Interviewer: The target is Antitoxin SocA-like Panacea domain-containing protein, with this sequence: MREIADMIIQRANQTDTPVTNLQLQKVMYFLLAFMTNGADGQYKERARRIFEEGNLQAWPYGPVDKATYEKYKKFKDKPIIDENIDVYNIEIDDTLRGWIDELLKINVFNLVRLSHTHDFWKKNEQNIRNGMRPNYSFEDLEGIV

The starting minibinder is: SKANLTPEEREETKEEIVELKGQIKEAKESIKKLKKQIKKAKALVEEWEKAGDDPEMLKRHKKMLEFLENLLLAAYDILTEAKARLAEAKAML

Predicted complex (target, then binder):
Amino acid sequence: MREIADMIIQRANQTDTPVTNLQLQKVMYFLLAFMTNGADGQYKERARRIFEEGNLQAWPYGPVDKATYEKYKKFKDKPIIDENIDVYNIEIDDTLRGWIDELLKINVFNLVRLSHTHDFWKKNEQNIRNGMRPNYSFEDLEGIV
Amino acid sequence: SKANLTPEEREETKEEIVELKGQIKEAKESIKKLKKQIKKAKALVEEWEKAGDDPEMLKRHKKMLEFLENLLLAAYDILTEAKARLAEAKAML
């Protein structure tokens, strides 16, 4: 999950589009969804590797990767500042840039609301509201976009 | 009945009304932006359909359009709920 977080933050820096931790978590989820559900198997294969290296959980405000959340929680509700990302050579093509740019324009609470309609979050809603944070599977990303 | 709120509960309700009005404004702005994004996304789908030379790119643009349309529905749900809660909060005062 760190690779996809770095893609989003680097692109946000390049376009002067501030991103908060909550927004980062939602955009990561939906970017993985677009990568998983495209016709190009290379994006799905990359998304699987990114997902398997992370810990995507269902929280009250939608999907969260635990490690990247903890890394950026110090910013609270303020834009993330991570200048170390601008020195990385991250492989991002025009398709990934296009998805990131569109997702960053969207109101974060609309993304939260849409994530609540997805089968995994919806079937676990009561457990989540009772304080549980169940783990997504990679298969739970199929068909959400 | 309006008469049963404590002074503290009245103040909390007034604060909630301010927050709900802000949420409604933000939801309306989000709907406006989504409608503009959807208009652009529809134009792109039409452009790739006319070109007819890259069926995978056409599928990608169609998926983005469908995603934006689902977001618009979610934004209307947010607006409807915020308006209902605002009316309810105003009635408590």

Designer: All structures and outcomes here are computed predictions, with nothing measured in a lab.

Interviewer: What does the first round's mutation, L71→D in the binder's second helix, do?

Designer: Predicted binding is far weaker. The leucine nestles among the target's I106, N110, L111 and L114, and with aspartate the binder cannot be placed reliably. That patch is mostly hydrophobic, so burying a negative charge there is probably costly.

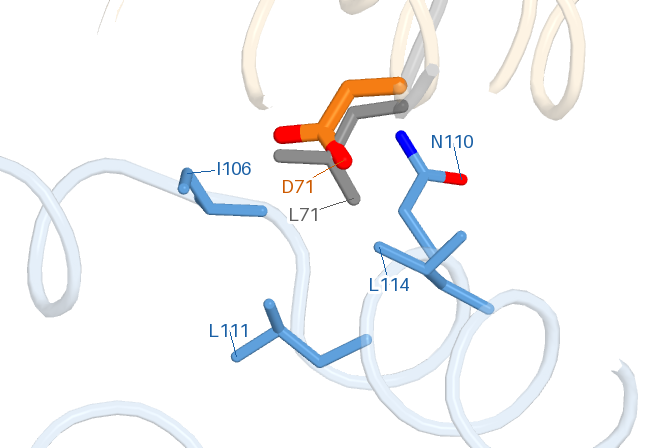
L71→D laid onto the earlier design's pose, with the old side chain in gray, the new one in orange, and target I106, N110, L111 and L114 in blue. Only one of the repeated predictions is pictured each time, with dashes for its possible hydrogen bonds; the text goes by what most predictions agree on, which may be fewer bonds.

Interviewer: And D77→W, further along that helix?

Designer: Computed binding goes down sharply. The aspartate only grazes target R113, and tryptophan finds no lasting partner. Binder Q37 gains a hydrogen bond to target E102's backbone, and binder M64 meets target W99, but R113 loses its contact with binder A74 and its salt bridge with binder E81. The bulky ring may unsettle this end of the interface.

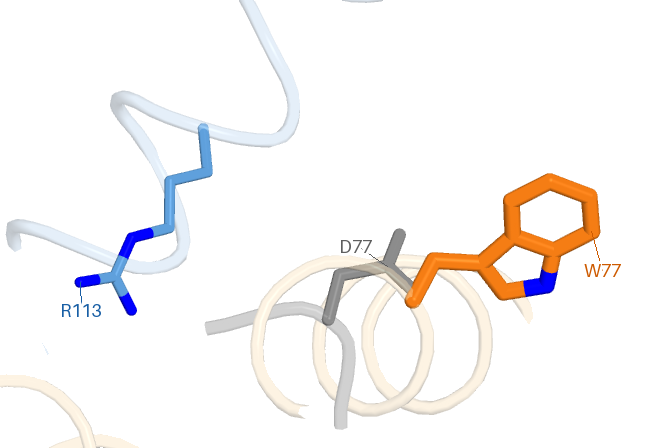
D77→W beside target R113.

Interviewer: What about L71→F?

Designer: It is expected to hurt badly. Where leucine fits against target I106, N110, L111 and L114, phenylalanine leaves the binder's placement uncertain. Being hydrophobic seems insufficient here, perhaps because a large, flat ring is the wrong shape.

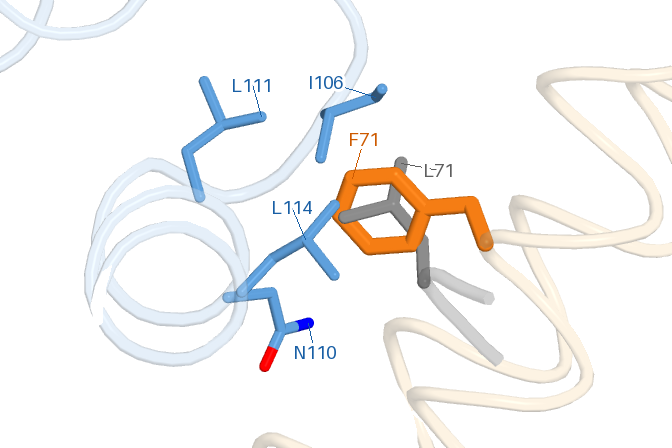
L71→F with target I106, N110, L111 and L114.

Interviewer: How does A75→H fare, a turn further on?

Designer: Predicted binding is much weaker, so the starting design remains the current lead. The alanine just brushes target N110, and with histidine no dependable complex emerges. There may be little room for a larger residue, though that faint contact doesn't establish it.

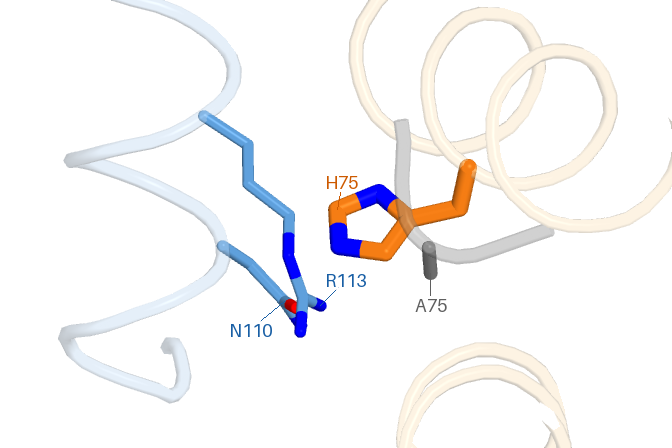
A75→H near target N110 and R113.

Interviewer: What happens with K63→T, earlier in the second helix?

Designer: Computed binding goes up, and this becomes the current lead. Lysine hydrogen-bonds to the backbone of target V145, whereas threonine rests against target F34 and G38. Binder K59 also reaches G38, and binder E56 meets target D40 despite their like charges. A short, uncharged side chain may let this stretch of helix settle closer.

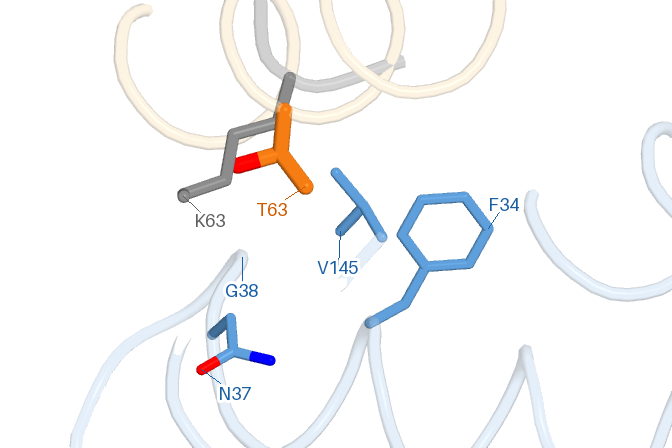
K63→T with target F34, N37, G38 and V145.

Interviewer: With T63 carried forward, what does E56→K do?

Designer: Predicted binding is about the same, and the mutation isn't kept. Lysine on this part of the second helix turns the like-charge pairing with target D40 into a salt bridge. That looks attractive, but surrounding water may dampen both the repulsion and the attraction.

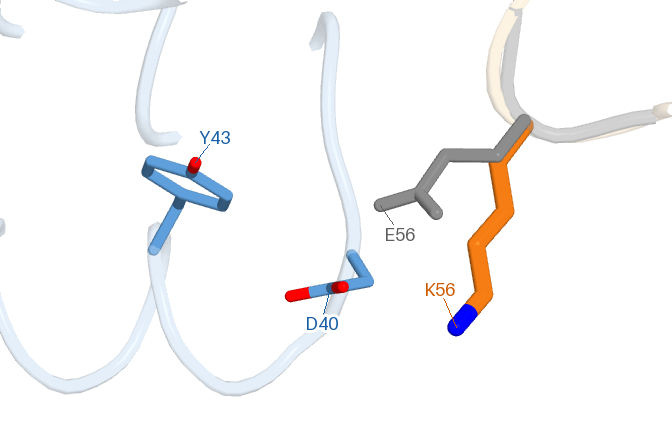
E56→K near target D40 and Y43.

Interviewer: And T63→D?

Designer: Predicted binding is weaker than the current lead's. Threonine's packing against target F34 and G38 gives way to glancing contact with F34 and N37. Binder K59 loses target G38 and its hydrogen bond to the A39 backbone, while binder E66 loses target V145. Aspartate is short too, but its charge probably suits the aromatic surface poorly.

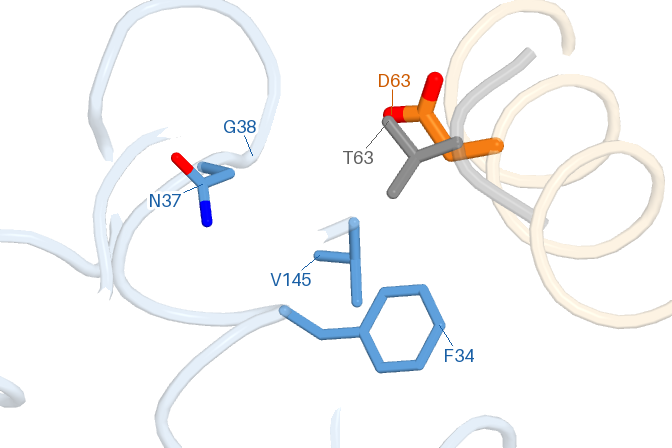
T63→D with target F34, N37, G38 and V145.

Interviewer: What comes of E56→R?

Designer: Computed binding holds level, so glutamate stays. Like lysine, arginine replaces the like-charge contact with a salt bridge to target D40. Together, the two rounds suggest that this charge pair contributes little.

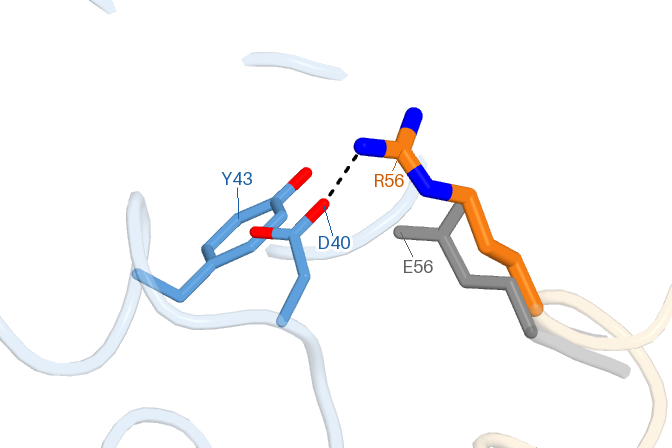
E56→R near target D40 and Y43.

Interviewer: How about E66→Q, in the middle of the second helix?

Designer: It is expected to make little difference, and it is left out. Glutamate and glutamine both lie against target V145. They are similar in size, so the contact probably doesn't depend on the charge.

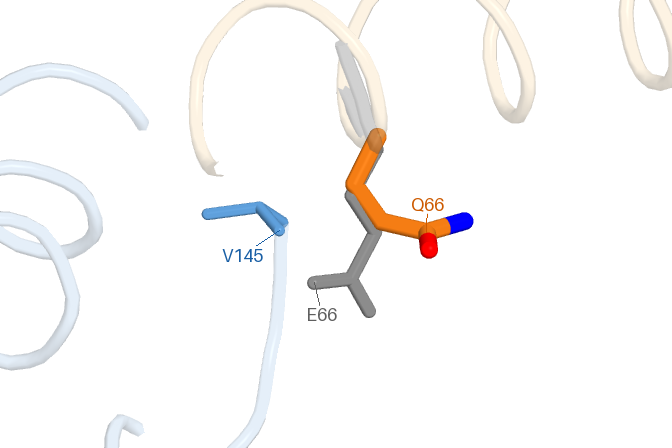
E66→Q beside target V145.

Interviewer: And next door, F67→N?

Designer: Computed binding drops steeply. The phenylalanine sits in a hydrophobic pocket formed by target F30, F34, L103, L111, L114 and V145. With asparagine, there is no trustworthy bound arrangement. A small polar amide presumably can neither fill that space nor satisfy its hydrogen bonds there.

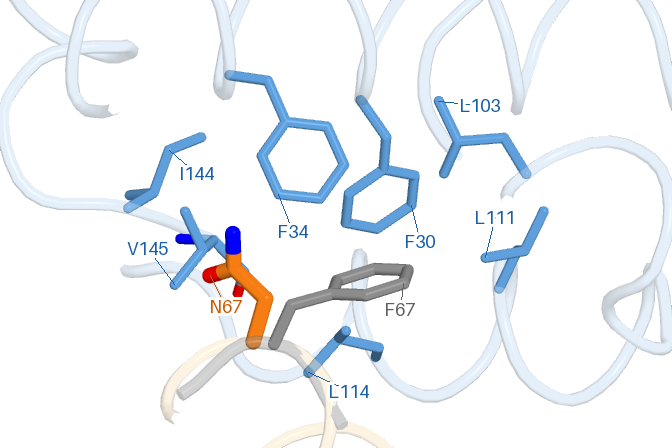
F67→N laid onto the earlier design's pose, with target F30, F34, L103, L111, L114, I144 and V145.

Interviewer: What does E26→Q do on the binder's first helix?

Designer: Predicted binding is essentially unchanged, and the current lead stands. Either side chain only skims target N107, so removing the charge appears to have little to act on.

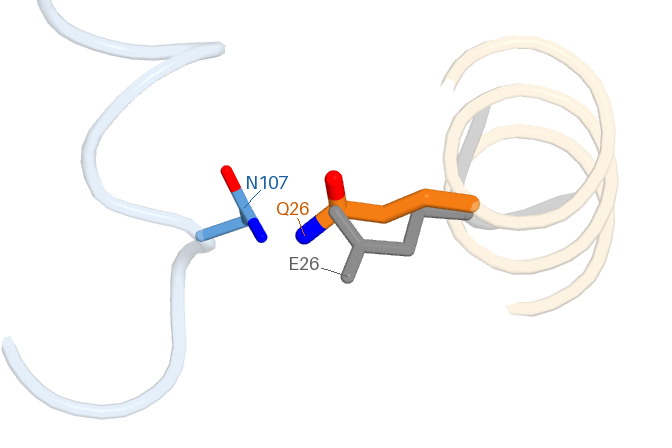
E26→Q beside target N107.

Interviewer: What is the result of F67→L?

Designer: Predicted binding is far weaker. Leucine keeps target F30, F34 and V145 but no longer reaches L103, L111 or L114. Binder R60, T63 and M64 pick up contacts with target W99, while binder E56 loses target D40, and the hydrogen bonds from binder K59 and R60 to target A39 and T95 disappear. The pocket seems to need the ring's reach as well as its hydrophobicity.

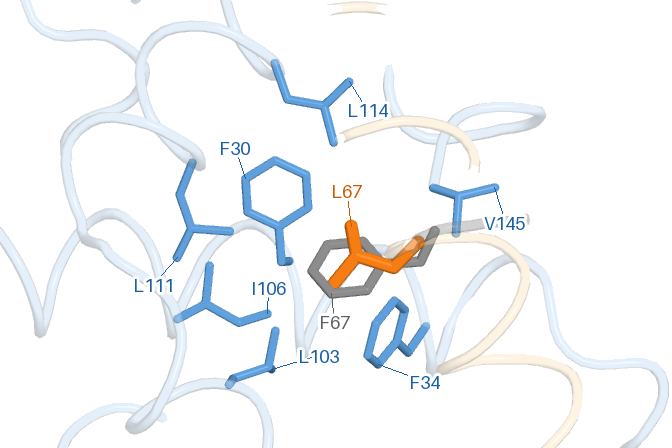
F67→L with target F30, F34, L103, I106, L111, L114 and V145.

Interviewer: And R60→L, early in the second helix?

Designer: That is expected to hurt a great deal. Arginine lies against target T95 and hydrogen-bonds to it, while leucine meets target G98 and the binder shifts. Binder S30 gains a hydrogen bond to target R113 and binder L68 touches target I106, but binder E56 and K59 lose their hold on target G38, A39 and D40. The long polar side chain may help keep the helix aligned.

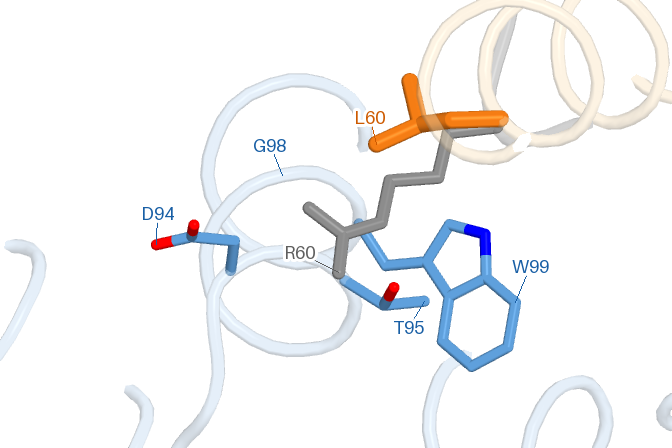
R60→L with the old binder laid onto the new pose, showing target D94, T95, G98 and W99.

Interviewer: How does the round with L71→R go?

Designer: Computed binding goes far down. Leucine contacts target I106, N110 and L114 in the current lead, and the arginine variant has no convincing docking position. Its length and charge are both likely liabilities, in keeping with phenylalanine and aspartate at this site.

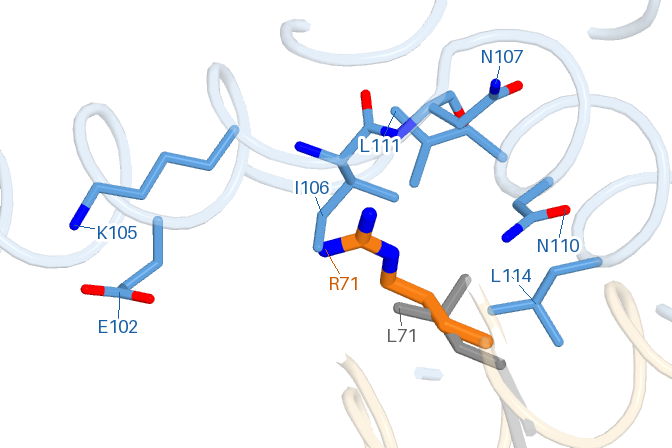
L71→R laid onto the earlier design's pose, with target E102, K105, I106, N107, N110, L111 and L114.

Interviewer: What about D77→S?

Designer: Predicted binding stays about where it was, so serine isn't adopted. It makes a hydrogen bond to target R113, which aspartate hardly reaches, but that may merely replace a bond to water. The position appears to tolerate a small polar residue much better than tryptophan.

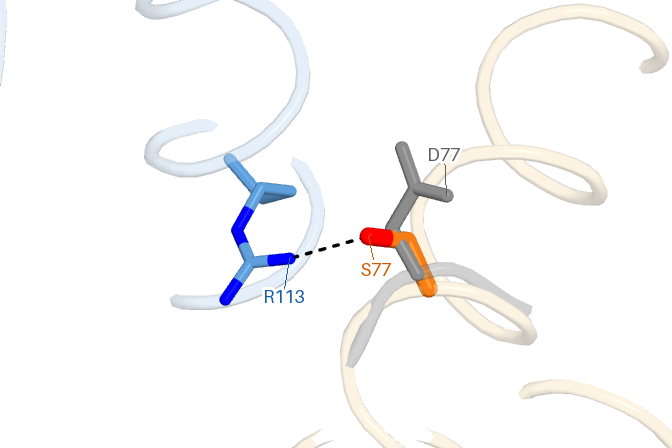
D77→S beside target R113.

Interviewer: And at the neighboring position, I78→R?

Designer: Expected binding is much weaker. Isoleucine leans against target N110 and R113, and with arginine the binder's position becomes unclear. Placing another positive charge beside R113 while losing compact nonpolar packing is a plausible cause.

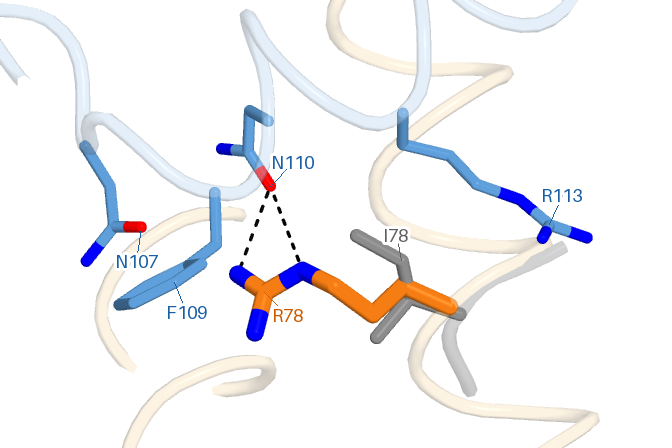
I78→R with target N107, F109, N110 and R113.

Interviewer: What does L71→I do?

Designer: Predicted binding is far stronger, making this the current lead. Isoleucine keeps target I106, N110 and L114 and regains L111, which leucine touches in the starting design. On the binder's first helix, E26 gains a hydrogen bond to target N107, S30 settles against N107, and Q37 bonds to target E102's backbone. Binder E56 gives up its packing with target D40, and binder K59 its contacts with target G38 and A39. Isoleucine matches leucine's size but branches nearer the backbone, which may seat both helices better.

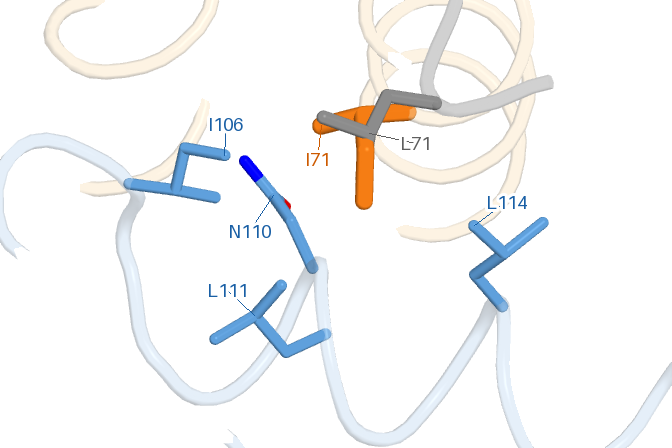
L71→I with target I106, N110, L111 and L114.

Interviewer: Which design is best overall?

Designer: K63→T + L71→I, with a confidently modelled interface and far stronger predicted binding than the start. Its sequence is: SKANLTPEEREETKEEIVELKGQIKEAKESIKKLKKQIKKAKALVEEWEKAGDDPEMLKRHKTMLEFLENILLAAYDILTEAKARLAEAKAML

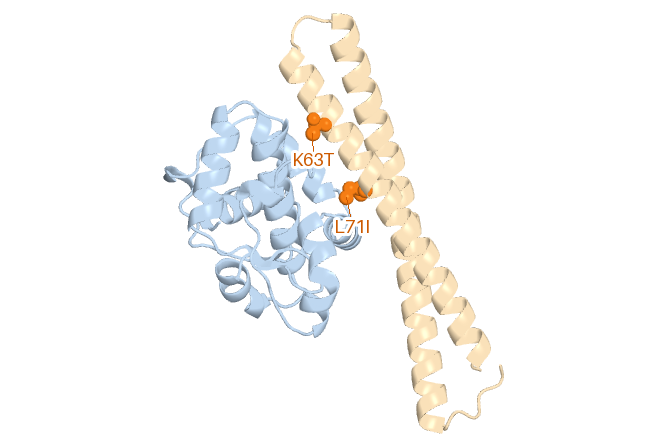
The whole final complex, with the target in pale blue, the binder in pale orange, and the side chains from K63→T + L71→I as orange spheres.

Interviewer: So what does this target want from a binder?

Designer: The predictions favor a closely fitted hydrophobic center on the binder's second helix. That means phenylalanine at 67, reaching from target F30 and F34 across to L103 and L114, and isoleucine at 71, against target I106, L111 and L114. Around them, they favor short, uncharged threonine at 63 by target F34, arginine at 60 bonding to target T95, and nonpolar isoleucine at 78 by target F109, N110 and R113. The first helix adds hydrogen bonds to target E102, N107 and N110.

On the binder, they argue against shrinking 67, putting a charge or phenylalanine's ring at 71, a charge at 63, leucine at 60, arginine at 78, or bulky rings at 75 and 77. An added salt bridge at 56 or hydrogen bond at 77 leaves computed binding about the same, so shape at the center appears to matter more than extra polar contacts at the rim.